# Nanobody variants against a Desulfovibrionaceae protein

The nanobody covered a mostly helical surface of its target, where exposed isoleucines lay among charged side chains beside a short, glycine-containing loop. The target was a Desulfovibrionaceae protein identified only as NA, or possibly one domain of it. All structures and binding effects described here were computed, and none was measured.

Target sequence: MEISGQLEIGYQDDQGCFHKTFTMRLATLEDIEKAIEAAGIGASTARIRRYEWARTLTQLGSFKDEAITPEMLATLASTEFGILEDAQETLRGKLKAVSNASKNTEC

Starting nanobody: EVQLVESGGGLVQPGGSLTLSCAASGFISDILFEAWYRQAPGKKRELVAYIKLSGSAKYMKSVKGRFTISRDNAKNSVYLQMNSLRAEDTAVYYCAAFNLRSRKFYWGQGTLVTVSS

Folding the sequences together gives this model.
């Protein structure tokens, strides 16, 4: 249910170390709703995405789950957003294929 | 592309009521959130109320209990029922909608509400 990947530059922590590895799960509709509420109704697309990924990233370097915040993601180089977008799309495709493979086991 | 058109603004006395409407057109099948904002002269635009796809609604503190946001899916319209109006409710009211496919908010051009004796 997750995909792993690597950022180009990564997140630089307070000790100056770069965290490049990440693990991501697929967002649910609830994740998107909560991200919008936290980002602000009417927020920019980039801000909403950052809040969404803060919910769906399960690992960024040594940081896990709730330790990954929208504020941390705001510091990433702008090109990293493409890497996260590609990972999200790849994960969606994998789960779609799994769902199609179990077609005859639907209720 | 989503287009939003507000209507129903006007002049009303303190304590009065008014219903604002927001009609949506274009690619509206993926609208997840709909909201009302307002902007008084010389002030920043502020969120008044929003409604989620589920029908769940939230309100700013100063309007809770007086304003009601609702949706009519058959008409692709969102409404703001404003009761017990006060002078501080005077503003241009804007409708906004979030489209999940484009991942952005769309805005109407606004409708003026004036609450004055």
């Amino acid at each position: 249910m997750e995909i792993s990947g690597q950022l180009e530059i990564g997140y630089q922590d307070d000790q100056g170390c770069f965290h490049k590895t990440f693990t991501m799960r697929l967002a649910t509709l609830e994740d998107i709703e909560k991200a919008i509420e936290a980002a602000g109704i009417g927020a920019s697309t980039a801000r909403i995405r950052r809040y969404e990924w803060a919910r769906t990233l399960t690992q960024l370097g040594s940081f896990k789950d709730e330790a990954i915040t929208p504020e941390m993601l705001a510091t990433l180089a702008s090109t990293e957003f493409g890497i996260l977008e590609d990972a999200q799309e790849t994960l969606r495709g994998k789960l779609k294929a799994v769902s199609n493979a179990s077609k005859n086991t639907e209720c | 592309e989503v287009q939003l058109v507000e209507s129903g603004g006007g002049l009303v006395q303190p304590g009065g009521s008014l219903t604002l409407s927001c009609a949506a057109s274009g690619f509206i099948s993926d609208i997840l959130f709909e909201a009302w904002y307002r902007q008084a002269p010389g002030k920043k635009r502020e969120l008044v109320a929003y409604i989620k796809l589920s029908g769940s609604a939230k309100y700013m503190k100063s309007v809770k209990g007086r304003f009601t946001i609702s949706r009519d899916n058959a008409k692709n319209s969102v409404y703001l029922q404003m009761n017990s109006l006060r002078a501080e409710d005077t503003a241009v009211y804007y409708c906004a909608a979030f489209n999940l496919r484009s991942r952005k908010f769309y805005w109407g051009q606004g409708t003026l509400v004036t609450v004055s004796s």

Residues are numbered sequentially along each chain, not by an antibody scheme, and all substitutions are in the binder.

## CDR3 and the target's isoleucines

The S29D+F105W variant showed improved predicted binding and became the best design so far. In CDR3, F105 had rested against target I36, I41, G42 and I48, while the larger tryptophan lay against I41 and G42. Position 29, in CDR1, made no lasting contact in either form. The contacts did not explain the gain, and neither substitution was tested alone.

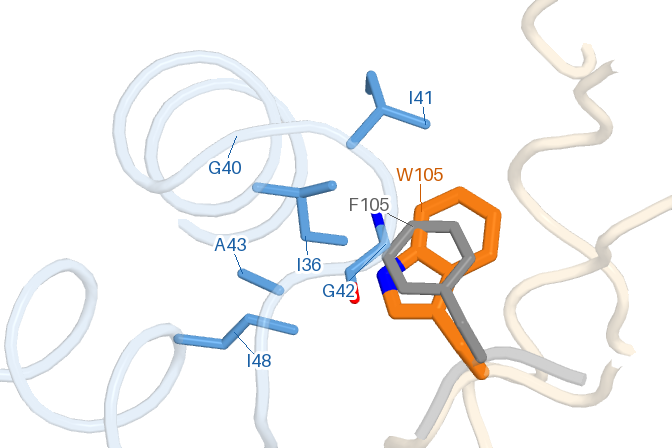
F105W near target I36, I41, G42 and I48, with the old side chain gray, the new one orange and target residues blue. These views use one predicted model apiece and draw its polar contacts as dashes; the text follows the consensus of the predictions, so the two can differ.

In the predictions, R103N seemed not to matter for binding, and it was not kept. The arginine had formed a salt bridge with target E52 but also sat near the positive R49 and R92. Asparagine instead made a backbone hydrogen bond to target T45, so lost attraction and relieved repulsion may have balanced out.

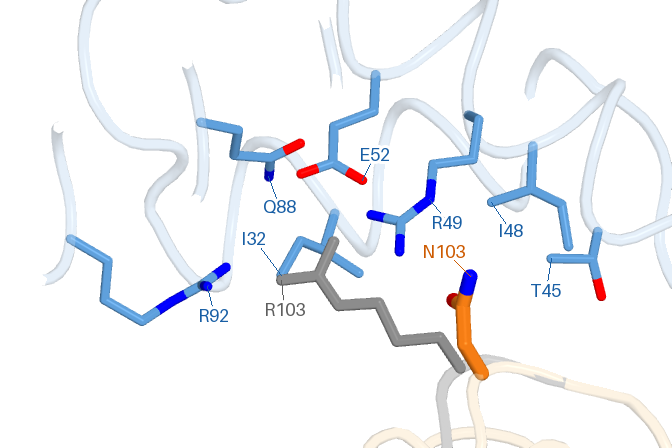
R103N with target T45, R49, E52 and R92.

Judged against the best design so far, the F98V variant's modelled hold was firmer, and valine was carried forward. This smaller CDR3 residue kept contact with target I36 and gave up I48, while binder R103 came to lie against target I32 and I48. Removing the ring may have let the arginine settle onto that hydrophobic surface.

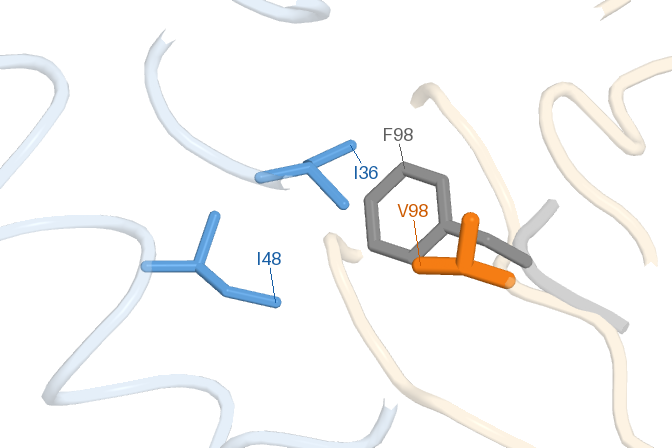
F98V beside target I36 and I48.

The L32D+R103Y variant showed greatly reduced predicted binding and was dropped. Binder L32, in CDR1, had touched target E33. R103 had lain along target I32, I48 and R49, with a backbone hydrogen bond to T45 and the salt bridge to E52. The variant could not be placed reliably on the target, so its contacts were unknown.

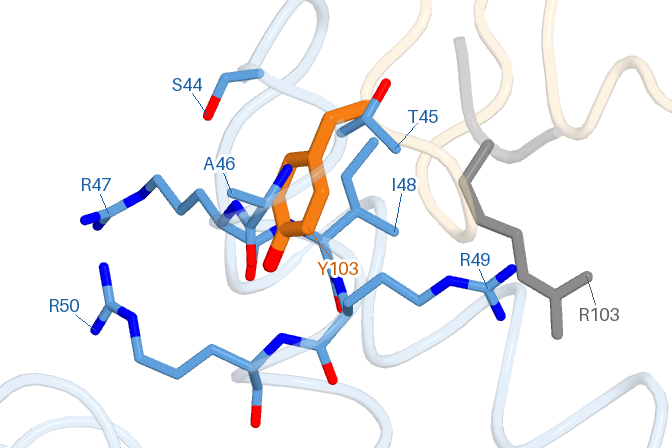
R103Y in the L32D+R103Y variant, laid onto the earlier design's pose, near target T45, I48 and R49.

R103Y alone also seemed to hurt predicted binding badly and was discarded. Again no dependable binding position emerged, so this substitution was enough for a large loss without L32D. A rigid, neutral ring may have fitted poorly where the flexible arginine had crossed the target's isoleucines to reach E52.

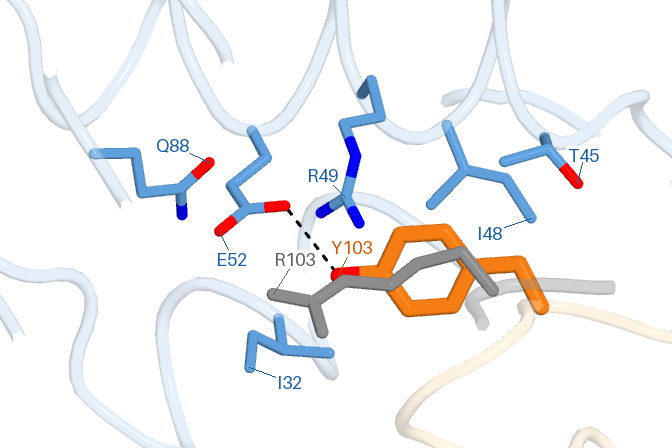
R103Y with target I32, T45, I48, R49 and E52.

## CDR1, CDR2 and the target loop

Compared with the best design so far, E34M gave a firmer predicted hold and was retained. Neither glutamate nor methionine at this CDR1 position touched the target consistently, so direct contacts offered no explanation. Replacing a charge with a hydrophobic side chain might have helped support the neighbouring binding residues.

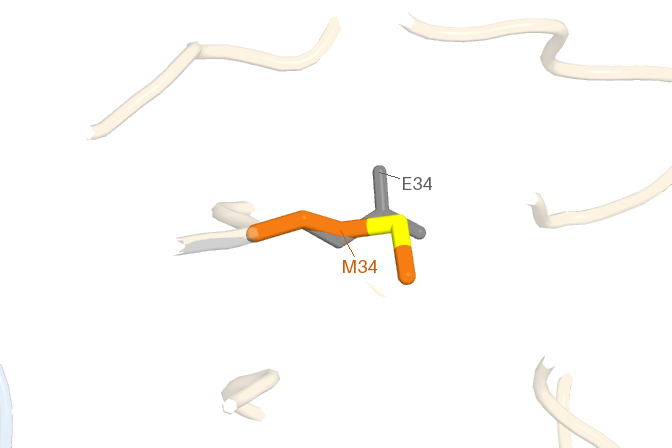
E34M, with no target residue close enough to be drawn.

The Y50D+R101K variant showed much weaker computed binding and was set aside. In CDR2, Y50 had hydrogen-bonded to target E37 and leaned on E37 and I41, whereas R101 in CDR3 had only grazed target R49. Neither replacement held a steady contact. Binder F33 also lost its packing on target I41, framework Y37 its hydrogen bond to the I41 backbone, and R103 its contact with target I32. Trading a ring for a negative charge near target E37 was the likelier cause, though it was not isolated.

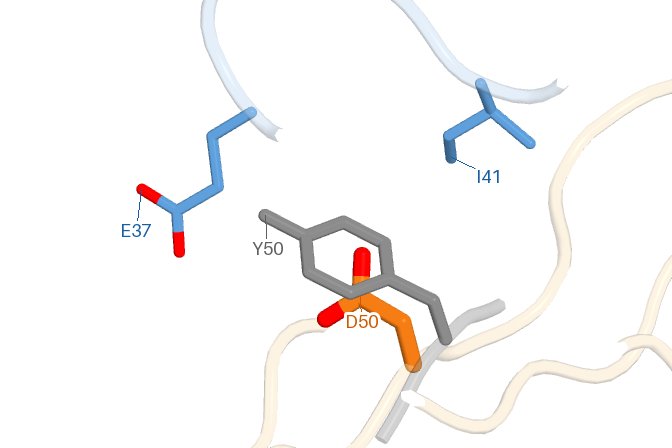
Y50D beside target E37 and I41.

W105N appeared very damaging to predicted binding, so tryptophan stayed. In the best design so far, its ring covered target I36, I41 and G42. Asparagine kept G42 and added a hydrogen bond to the backbone of target A43, but left both isoleucines. The polar bond apparently could not replace broad hydrophobic cover.

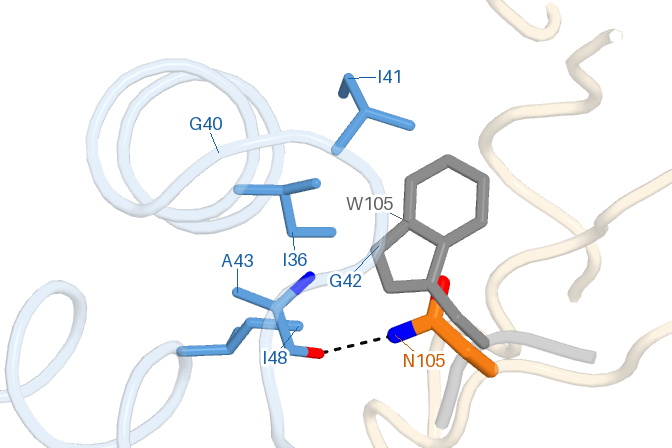
W105N with target I36, I41, G42 and A43.

## Along the target helices

The modelled hold of L100I+S102Y was neither firmer nor looser than that of the best design so far, and the pair was not adopted. In CDR3, L100 had sat against target L29 and I32, which isoleucine only brushed. S102 had lightly touched target T45 and R49, and tyrosine just reached T45. Either both changes were tolerated or their effects cancelled.

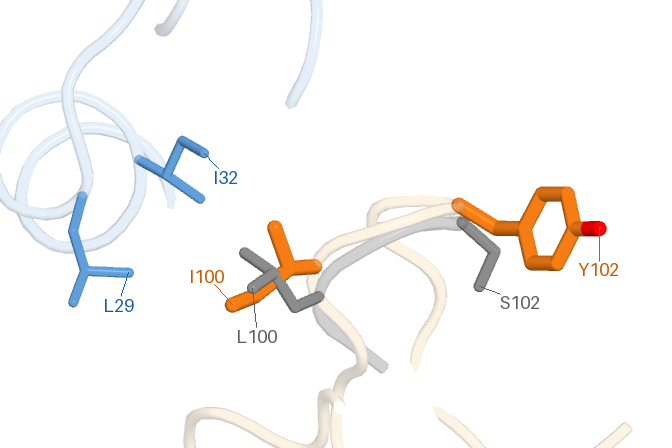
L100I+S102Y, with target L29 and I32.

The F33Y variant showed reduced predicted binding and was not kept. Like phenylalanine, tyrosine at this CDR1 position nestled against target E33, I36, E37 and I41, and it added a hydrogen bond to E37. However, binder Y50 lost its own hydrogen bond and packing with E37, and binder L32 lost target E33. The new hydroxyl may have competed for a partner that was already well engaged.

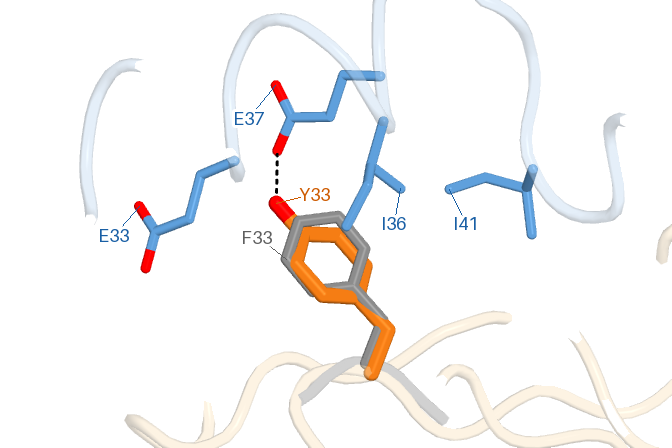
F33Y among target E33, I36, E37 and I41.

R103N, tried again with F98V and E34M in place, seemed to hurt predicted binding severely and was rejected. Asparagine kept the backbone bond to target T45 and contact with I48, but lost I32 and R49, and a hydrogen bond replaced the E52 salt bridge. Binder L100 also parted from target L29. Since the same substitution had been neutral earlier, arginine had probably become more valuable through the packing it gained with F98V.

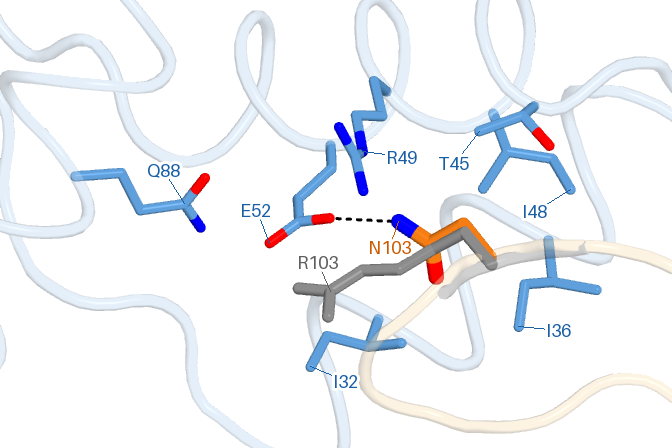
R103N with target I32, T45, I48, R49 and E52.

Against the best design so far, the R103F variant's computed hold was looser, and arginine remained. The ring contacted target I32, T45, I48, R49 and E52 and the backbone bond to T45 survived, but the salt bridge was gone. Although binder R101 gained a backbone hydrogen bond to target R49, V98 lost target I36, and L100 lost target L29 and I32. Phenylalanine seemed to fill the site at its neighbours' expense.

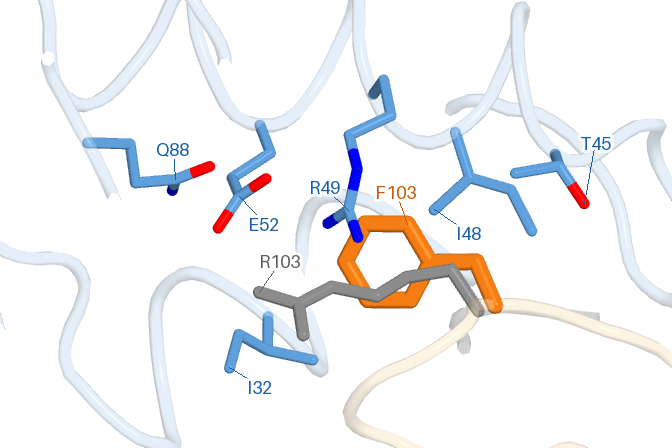
R103F among target I32, T45, I48, R49 and E52.

The F33R variant showed sharply reduced predicted binding and was dropped. Arginine formed a salt bridge with target E37 but surrendered the ring's packing on E33, I36, E37 and I41. As with F33Y, binder Y50 was separated from target E37. The missing hydrophobic contact may explain why this loss was larger.

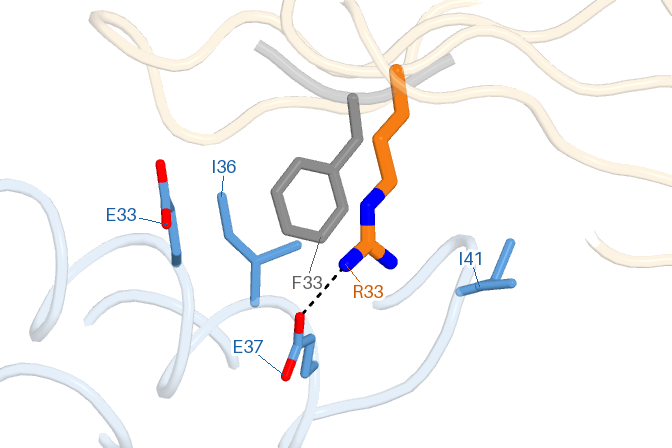
F33R with target E33, I36, E37 and I41.

S102G+R103F seemed to do great harm to modelled binding and was not carried forward. Glycine skimmed target T45 and R49 as serine had, while phenylalanine again lacked the E52 salt bridge and binder L100 lost target L29. The loss exceeded that of R103F alone, perhaps because glycine made CDR3 more flexible, although the contacts showed no clear reason.

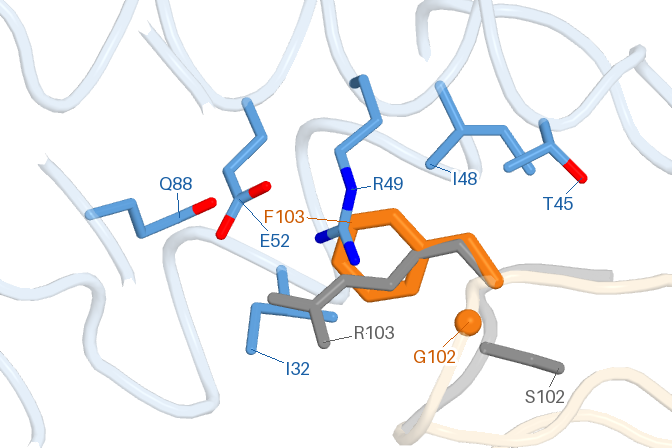
S102G+R103F near target I32, T45, I48, R49 and E52.

## The rim of the interface

With S102R, the predicted hold was about as firm as in the best design so far, and serine stayed. The light touch on target T45 and R49 narrowed to T45, and binder R103 lost contact with target I32. Position 102 apparently had room for a long side chain, and the I32 contact alone did not seem essential.

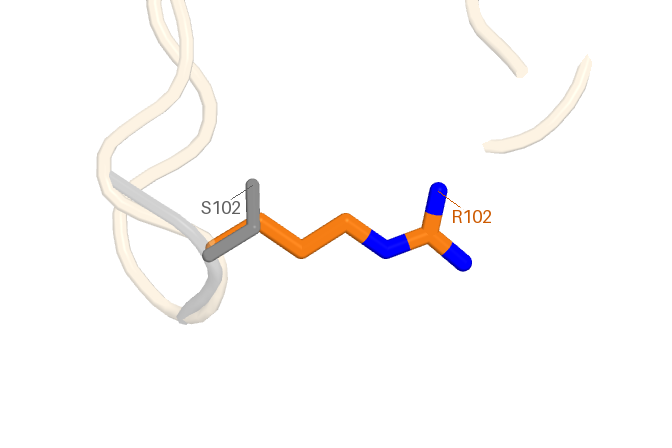
S102R, with no target residue near enough to be shown.

The K58H variant showed essentially unchanged predicted binding and was not adopted. Both lysine and histidine at this CDR2 position only just reached target E37, suggesting that the lysine's charge contributed little.

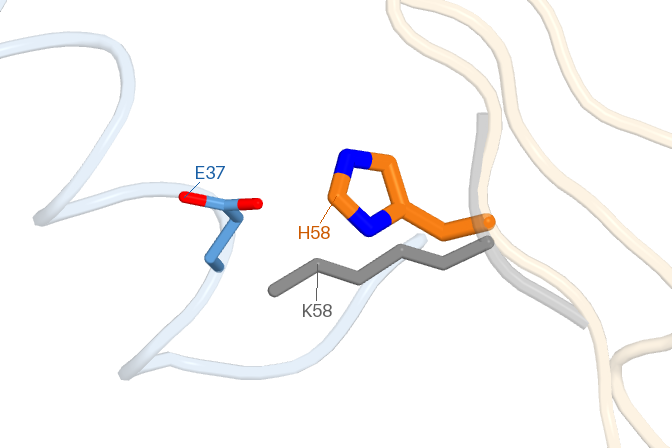
K58H beside target E37.

## The whole interface

The best design overall carried S29D+E34M+F98V+F105W. Its predicted binding was far better than that of the start, and its interface was modelled with confidence.

Final nanobody: EVQLVESGGGLVQPGGSLTLSCAASGFIDDILFMAWYRQAPGKKRELVAYIKLSGSAKYMKSVKGRFTISRDNAKNSVYLQMNSLRAEDTAVYYCAAVNLRSRKWYWGQGTLVTVSS

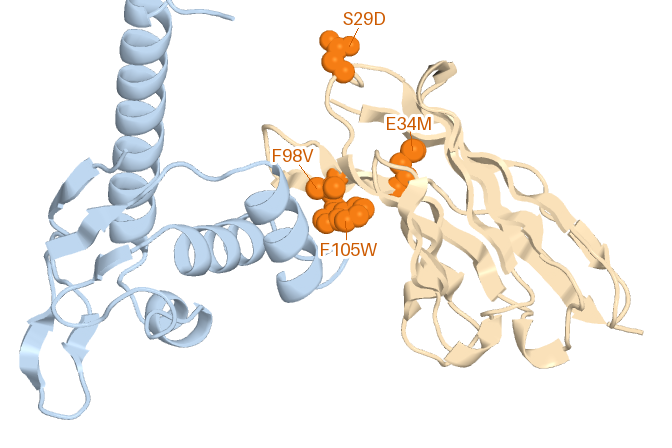
The final complex, with the target pale blue, the binder pale orange and side chains that differ from the start as orange spheres.

The predictions favored hydrophobic cover over the target's isoleucines, with polar partners for the adjacent glutamates. Around target I36 and I41, this meant phenylalanine at binder position 33, a large aromatic at 105 and a compact valine at 98. At 103 they preferred arginine, which both lay along target I32 and I48 and paired with E52. Target E37 was met by a hydrogen bond from binder Y50 and a salt bridge from K52. Framework Y37 and L47 held target I41, although they and K52 were never varied. Away from direct contact, methionine was favored over glutamate at 34.

The predictions disfavored tyrosine or arginine at binder position 33, asparagine at 105, aromatics or asparagine at 103 in the final background, and probably aspartate at 50. Positions 58, 100 and 102 were more tolerant, apart from glycine at 102 alongside R103F. New hydrogen bonds or salt bridges were a poor trade wherever they cost existing packing.